# Nanobody design against a Phyllobacteriaceae plasmid stabilization protein

The target was a plasmid stabilization protein from Phyllobacteriaceae, possibly a single domain of it.

Target sequence: MLVVTPRAARDLDDIHSYIAHDDPSAANDVMRRLVKALKMIAERPAIGRQGATGARRHEWSVPGLPYLIPYRVEAERVIILRVFHTARLRPLDWS

Starting nanobody (VHH): EVQLVESGGGLVQAGGSLRLSCVASGITISSKYAAWYRQPPGNERDWVATIIGSYTEYADSVKGRFTVSRDNAKNTLYLQMNSLEPEDTATYYCWDGNSQIWGQGTLVTVSS

Here is the predicted structure of the unmutated complex.
Amino acid sequence: MLVVTPRAARDLDDIHSYIAHDDPSAANDVMRRLVKALKMIAERPAIGRQGATGARRHEWSVPGLPYLIPYRVEAERVIILRVFHTARLRPLDWS
Amino acid sequence: EVQLVESGGGLVQAGGSLRLSCVASGITISSKYAAWYRQPPGNERDWVATIIGSYTEYADSVKGRFTVSRDNAKNTLYLQMNSLEPEDTATYYCWDGNSQIWGQGTLVTVSS
């Protein structure tokens, strides 16, 4: 089951609004592709890279877009934690 | 207690219109990521529409006929259904991604 945290939902809305200011059609296209990625992660959570076994979150780099989606898999739920633009990503420890 | 309550279902003739509502109670929902699903009799639950902020997306089977919208002041999600067909007969559910809950559903029956 897909779970989208409040922070991830704000990330998505911010991404859409930011792009839509200059190019609404591009914003909609990016959102369509991001939503598709979320659904795919929910259906096949093993596709994302996992950190150290049992100690780290999973993450998925969206092909063709500069976005990273950290998520957790719990009790048959997939929890989307963030949707990050990779150009804004500092070398932070995700642990 | 957190609840989503769907309403507005009923019996309608083909070609008709209905407006479904989903009211959240017991919490303030961030409401940025929400969706409508439907379960036709004897079938699996199918995705109908998604709304994220101002972004909307629809299943191909309902594009041009259904419109999802939200009234943040009323903490309510809507589904406007026009040009209804017998194939639209289903129990309709709203879903909130933030609270991870479903409503109990509202039945829509479209007769020819």

The site comprised the target's N-terminal strand, Met1 to Val4, and helical surfaces spanning Pro6 to His16 and Asn28 to Lys39. Numbering runs sequentially along each chain, with no antibody scheme. All structures and binding outcomes described here were computational predictions, and none was measured.

Each round altered the nanobody and was compared with the working design, the best found up to then. Residues belong to the nanobody unless marked as the target's.

## Round 1

With p.Ser31Asn/p.Gly53Ala, the modelled interface deteriorated sharply. In CDR1, Asn31 grazed target Ala9 and Asp13, where serine had made no lasting contact. In CDR2, Gly53 had only brushed target Asp13, whereas Ala53 pressed against target Ala9 and Leu12. The nanobody shifted and Lys32 lost its salt bridge to target Asp13, suggesting that the added methyl group crowded the helix.

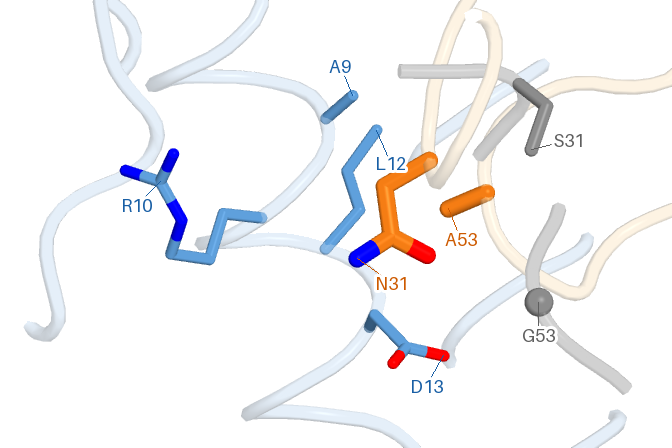
p.Ser31Asn/p.Gly53Ala beside target Ala9, Arg10, Leu12 and Asp13, with old side chains gray, new ones orange and target residues blue. Only one of the repeated predictions is pictured each time, with dashes for its possible hydrogen bonds; the text counts only contacts that most of the models share.

## Round 2

On its own, p.Ser31Asn made the modelled interface deteriorate. The longer amide gained just a glancing contact with target Ala9, which does not explain the decline.

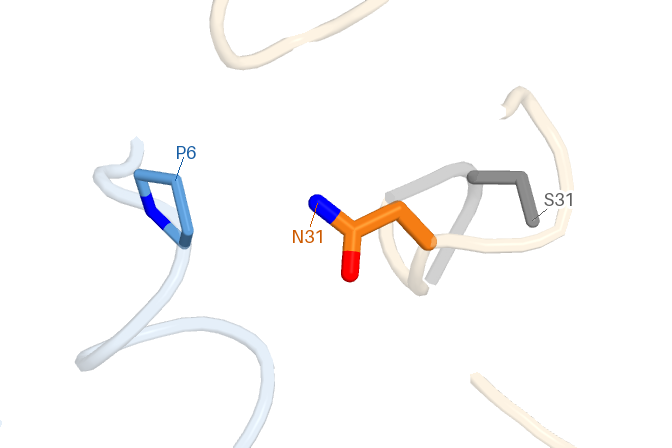
p.Ser31Asn with target Pro6.

## Round 3

The combination p.Ser31Asn/p.Gly53Ala/p.Gly97Ser brought a steep deterioration in the modelled interface. Gly97 in CDR3 had formed a backbone-to-backbone hydrogen bond with target Val4. The variant could not be placed reliably, so the effect of serine there was unreadable.

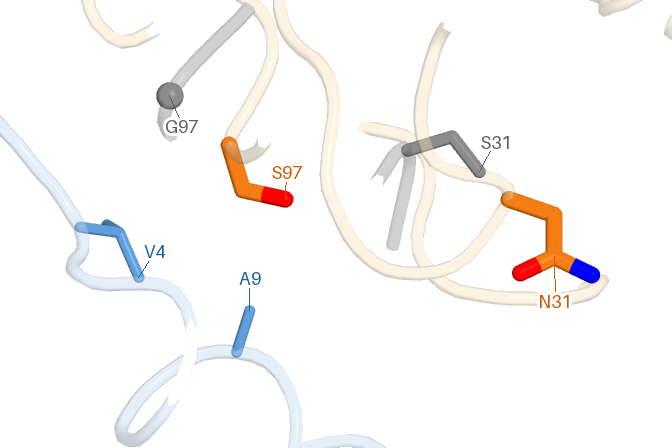
p.Ser31Asn and p.Gly97Ser with target Val4 and Ala9.

## Round 4

Under p.Gly53Ala alone, the modelled interface deteriorated severely, and no dependable binding arrangement emerged. This change was therefore enough to account for the large declines in rounds 1 and 3. The loop probably lay too close to the target helix to fit a side chain, or needed a backbone shape that favors glycine.

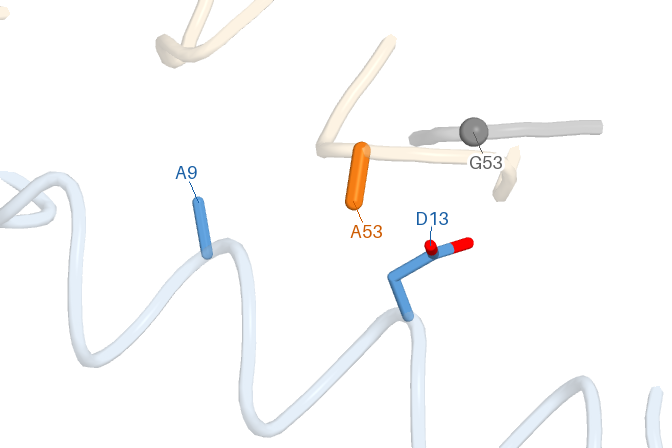
p.Gly53Ala near target Ala9 and Asp13.

## Round 5

With p.Ser31Asn/p.Lys32Asn/p.Gly97Ser, the modelled interface improved, and the variant became the working design. Ser97 lay against target Val4 and hydrogen-bonded to the backbone of target Leu2 and Val4, a natural role for a small hydroxyl beside an exposed strand edge. Asn31 lightly touched target Ala9 and Asp13.

Lys32 had rested on target Ala9, Arg10 and Asp13, but Asn32 only skimmed target Pro6 and Ala9, giving up the salt bridge. Tyr33 in CDR1 exchanged target Leu12 for Val35. The strand bonds plausibly drove the gain, although no variant isolated them.

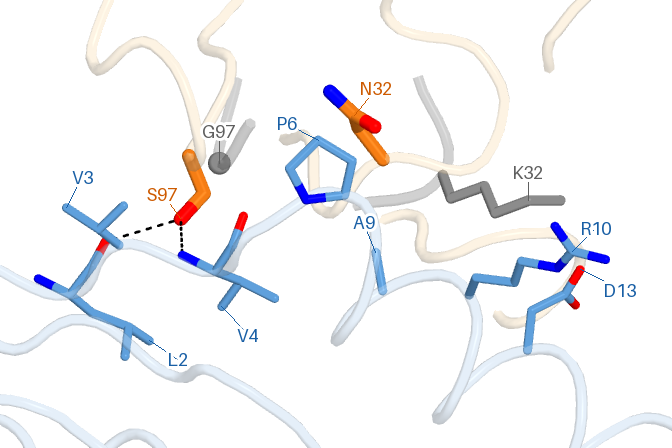
p.Lys32Asn and p.Gly97Ser with target Leu2, Val4, Pro6, Ala9, Arg10 and Asp13.

## Round 6

A large deterioration of the modelled interface followed p.Tyr55Leu. Tyr55 in CDR2 had covered target His16, Asn28 and Met31 and hydrogen-bonded to the backbone of target Arg32. Leucine left the placement uncertain, perhaps because its shorter, branched side chain could not span that surface as a flat ring did.

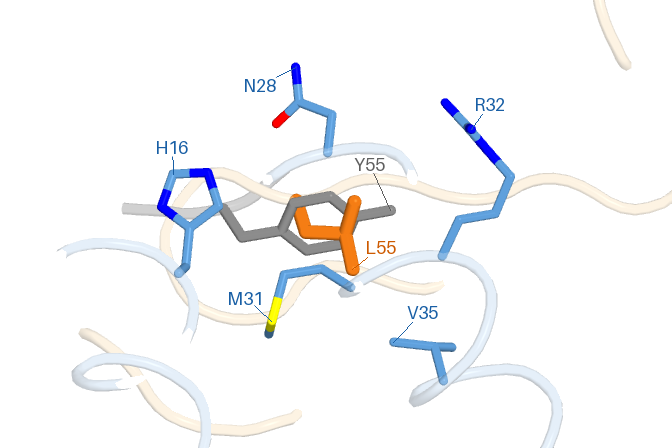
p.Tyr55Leu with target His16, Asn28, Met31, Arg32 and Val35.

## Round 7

After p.Ser54Gly/p.Glu57Gln, the modelled interface deteriorated heavily, with no trustworthy pose. In CDR2, Ser54 had hydrogen-bonded to target His16, and Glu57 had sat at the fringe of target Arg32, Val35 and Lys39. Glycine may have loosened the loop, while glutamine removed a negative charge near two basic residues. Either could have been responsible.

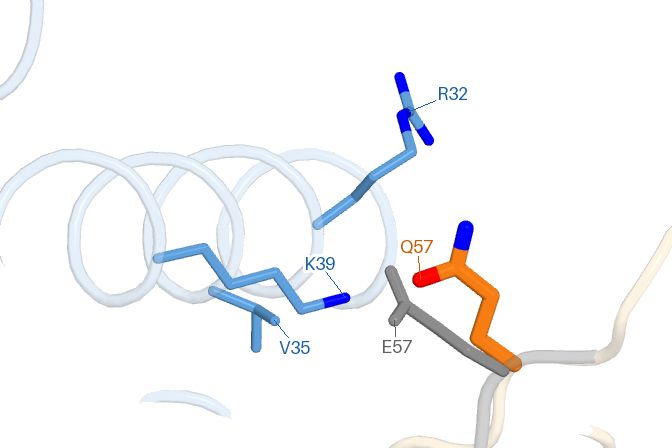
p.Glu57Gln, overlaid on the earlier design's pose, with target Arg32, Val35 and Lys39.

## Round 8

The change p.Asn98Ile caused the modelled interface to deteriorate. Asparagine at this CDR3 position had rested on target Pro6, and isoleucine reached target Thr5 as well. The extra contact did not help, possibly because a β-branched side chain fitted awkwardly next to the strand-binding Ser97.

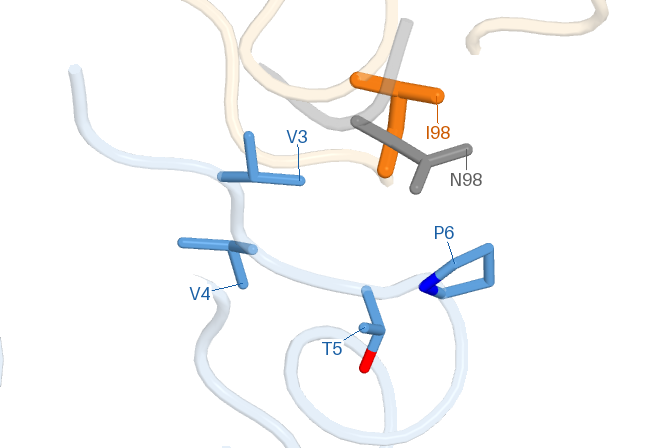
p.Asn98Ile with target Val3, Val4, Thr5 and Pro6.

## Round 9

With p.Ile52Val/p.Asn98Ala, the modelled interface improved, and both changes entered the working design. In CDR2, Ile52 had contacted target Leu12 and Met31, while the shorter Val52 met target Ala9 and Leu12. Ala98 kept the contact with target Pro6. Tyr33 additionally reached target Leu2, and Tyr55 settled against target Arg32 and Val35. Trimming the two side chains may have let the rings seat more closely, but the credit could not be divided.

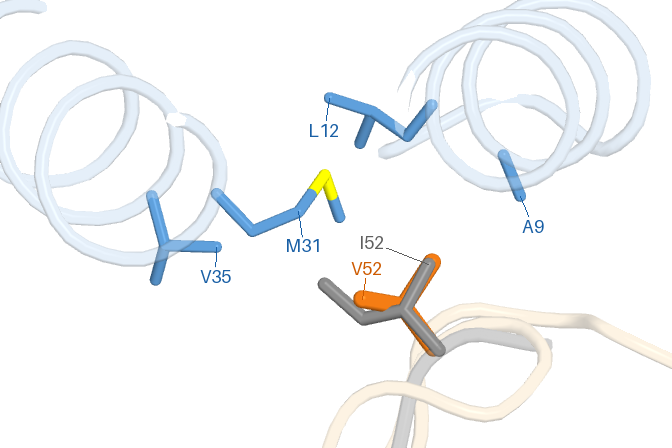
p.Ile52Val with target Ala9, Leu12, Met31 and Val35.

## Round 10

For p.Ser54Asp/p.Glu57Arg/p.Ala98Leu, the modelled interface deteriorated greatly, and the pose was unresolved. Glu57 had by now formed a salt bridge with target Lys39, which arginine would be expected to repel. Asp54 also put a negative charge near target Asp13, and Leu98 added bulk by target Pro6, so the cause remained open.

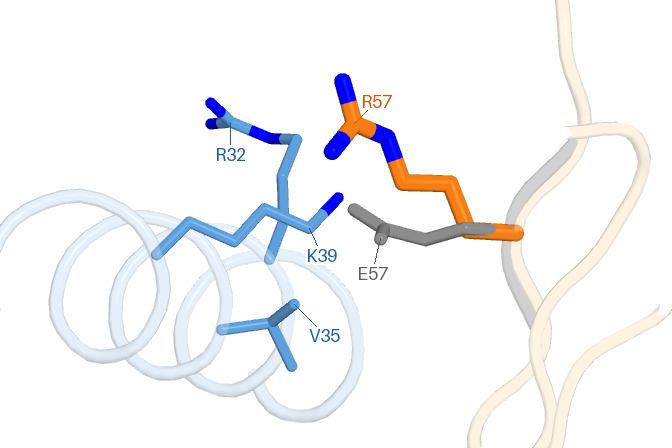
p.Glu57Arg, superimposed on the earlier design's pose, with target Arg32, Val35 and Lys39.

## Round 11

The changes p.Tyr33Trp/p.Tyr55Phe/p.Gln100Val led to a major deterioration of the modelled interface, without a credible placement. Tyr33 had fitted among target Leu2, Val4 and Val35, where tryptophan may have been too large. Gln100 in CDR3 had lain along target Met1 and Val3 and hydrogen-bonded to the target Leu2 backbone, which a valine side chain cannot do. Phe55 retained the ring but lacked the hydroxyl.

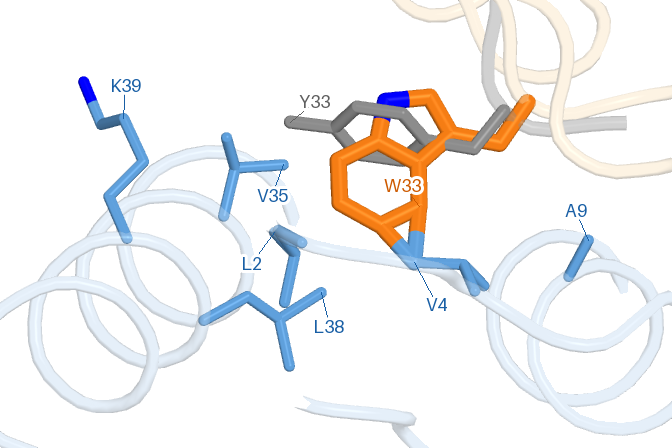
p.Tyr33Trp with target Leu2, Val4, Val35 and Leu38.

## Round 12

With p.Ala98Arg, the modelled interface deteriorated drastically. Alanine had sat against target Pro6, whereas the arginine variant found no convincing pose. Together with round 8, this suggested that the position tolerated added bulk poorly, whether hydrophobic or charged.

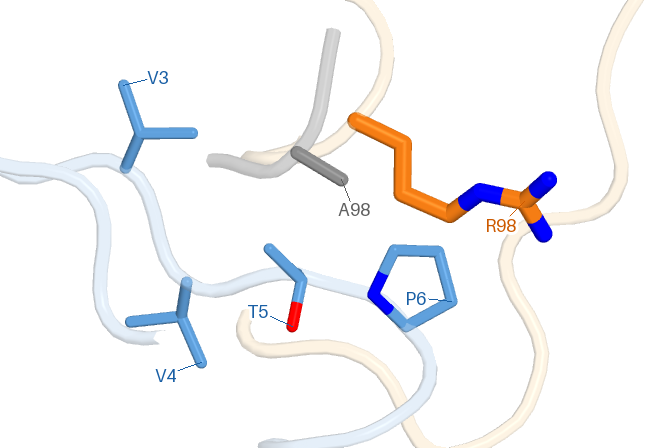
p.Ala98Arg, laid over the earlier design's pose, with target Val3, Val4, Thr5 and Pro6.

## Round 13

Introducing p.Asn32Phe made the modelled interface deteriorate. Asparagine had lightly touched target Pro6 and Ala9, and phenylalanine brushed only the latter. The ring apparently found no pocket to bury itself in.

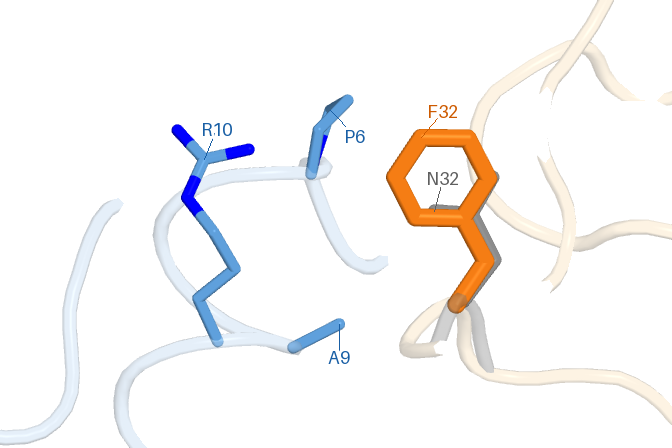
p.Asn32Phe near target Pro6, Ala9 and Arg10.

## Round 14

Under p.Asn31Ser/p.Ala98Glu/p.Gln100Gly, the modelled interface deteriorated substantially. Ser31 lost a faint contact with target Asp13, and Glu98 still met target Pro6. Gly100 merely grazed target Leu2, forfeiting glutamine's hydrogen bond and its contacts with target Met1 and Val3. Tyr33 also lost target Leu2, although Ser97 drew closer to target Val4. A poorer hold on the start of the strand was a plausible cause, but the larger residue at 98 may have contributed.

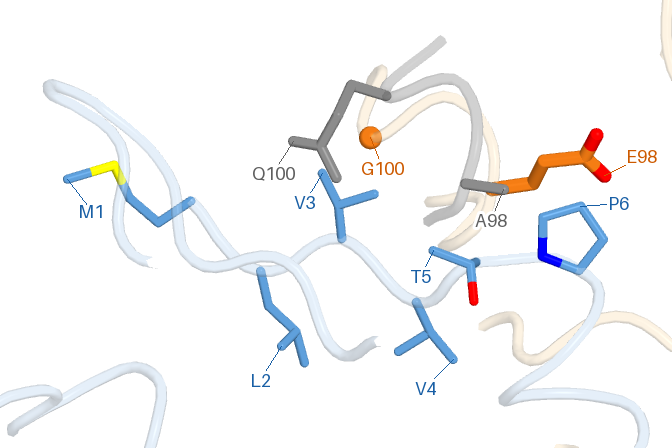
p.Ala98Glu and p.Gln100Gly along target Met1 to Pro6.

## Round 15

By itself, p.Tyr55Phe left the modelled interface essentially unchanged, and tyrosine was kept. Both rings covered target His16, Asn28, Met31, Arg32 and Val35. Given the leucine result, the ring seemed to matter more than the hydroxyl. This also pointed to positions 33 or 100 as the likelier trouble in round 11.

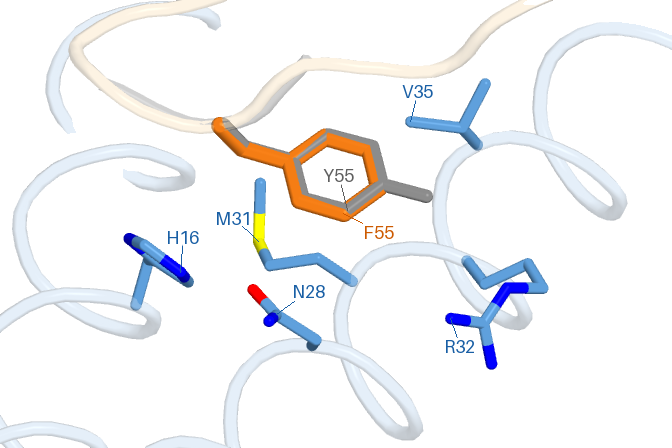
p.Tyr55Phe with target His16, Asn28, Met31, Arg32 and Val35.

## Round 16

A pronounced deterioration of the modelled interface came with p.Gly53Asn/p.Ser97Val, which had no reliable pose. Asparagine added a side chain near target Asp13, where even alanine had been disruptive. Valine removed the hydroxyl from the residue that bonded to the target Leu2 and Val4 backbone. The two effects could not be separated.

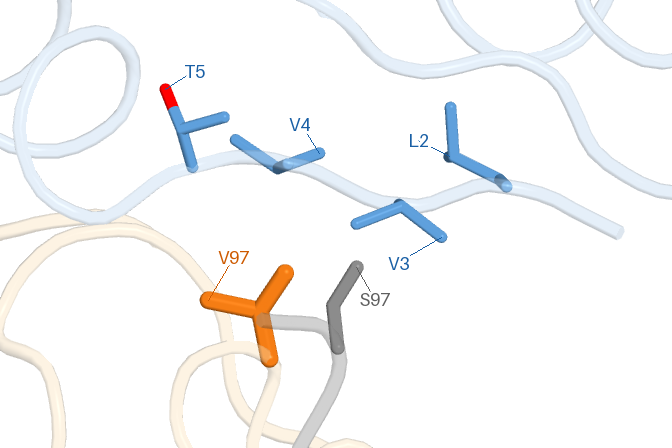
p.Ser97Val, placed on the earlier design's pose, with target Leu2, Val3, Val4 and Thr5.

## Round 17

With p.Ala34Met, the modelled interface improved, and methionine joined the working design. Neither residue at this CDR1 position made a persistent target contact, so the contacts offer no explanation. Methionine may have filled space inside the nanobody and steadied the loop bearing Tyr33.

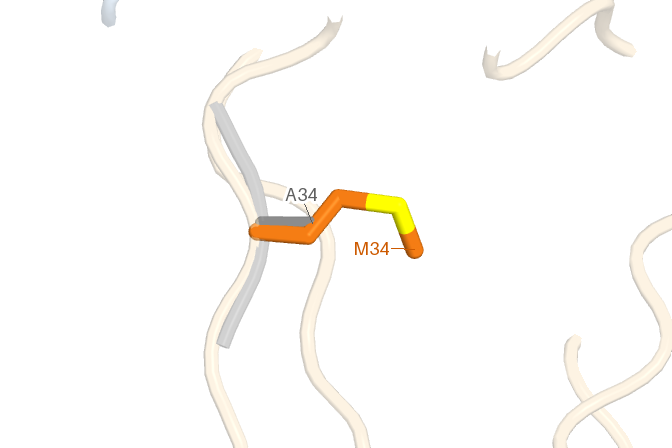
p.Ala34Met, with no target residue near enough to be drawn.

## Round 18

After p.Ser54Tyr, the modelled interface stayed about level, and serine was retained. Ser54 had hydrogen-bonded to target His16 and, through its backbone, to target Asp13. Tyrosine only skirted both residues, suggesting that these bonds were not indispensable.

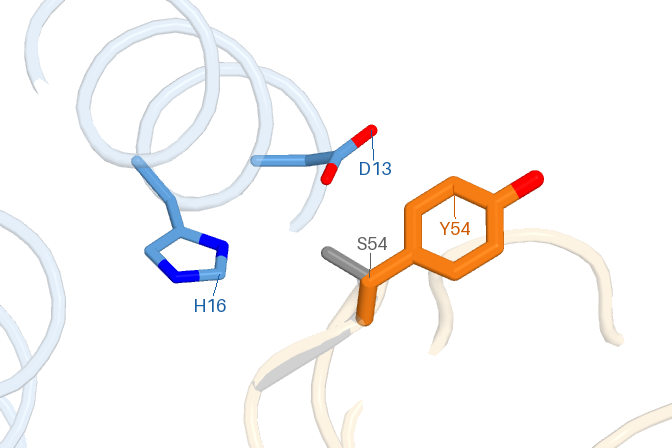
p.Ser54Tyr beside target Asp13 and His16.

## Final design

The best design came from round 17 and carried p.Ser31Asn/p.Lys32Asn/p.Ala34Met/p.Ile52Val/p.Gly97Ser/p.Asn98Ala. Its modelled interface was confidently predicted and much improved over the start.

Final sequence: EVQLVESGGGLVQAGGSLRLSCVASGITISNNYMAWYRQPPGNERDWVATIVGSYTEYADSVKGRFTVSRDNAKNTLYLQMNSLEPEDTATYYCWDSASQIWGQGTLVTVSS

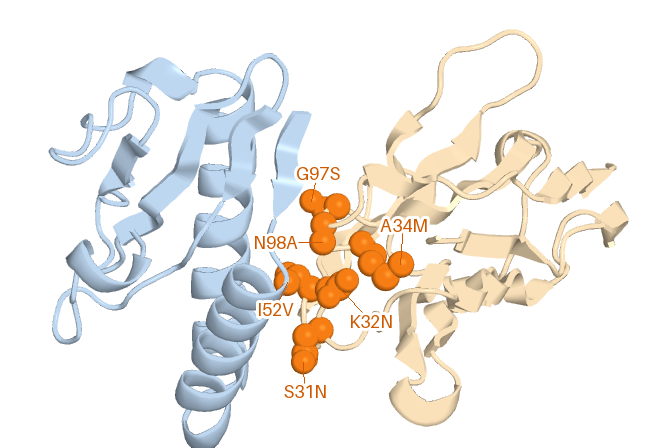
The final complex, with the target pale blue, the nanobody pale orange and side chains differing from the start as orange spheres.

## What the target wants

The predictions favored a hydrophobic center, with Tyr33 against target Leu2, Val4 and Val35, a compact Val52 against target Ala9 and Leu12, and tyrosine or phenylalanine at 55 across target Asn28, Met31, Arg32 and Val35. They also favored hydrogen bonds from Ser97 and Gln100 to the target's strand backbone, a small residue at 98 by target Pro6, and an acidic Glu57 facing target Lys39. Among these, positions 33, 52, 57, 97 and 100 were changed only in combination, so their preferences were less certain. Methionine at 34 helped without touching the target, and position 54 accepted serine or tyrosine.

The predictions argued against replacing Gly53, putting leucine at 55, enlarging residue 98 or placing phenylalanine at 32. More tentatively, they disfavored removing the negative charge at 57 or the polar side chains that held the strand.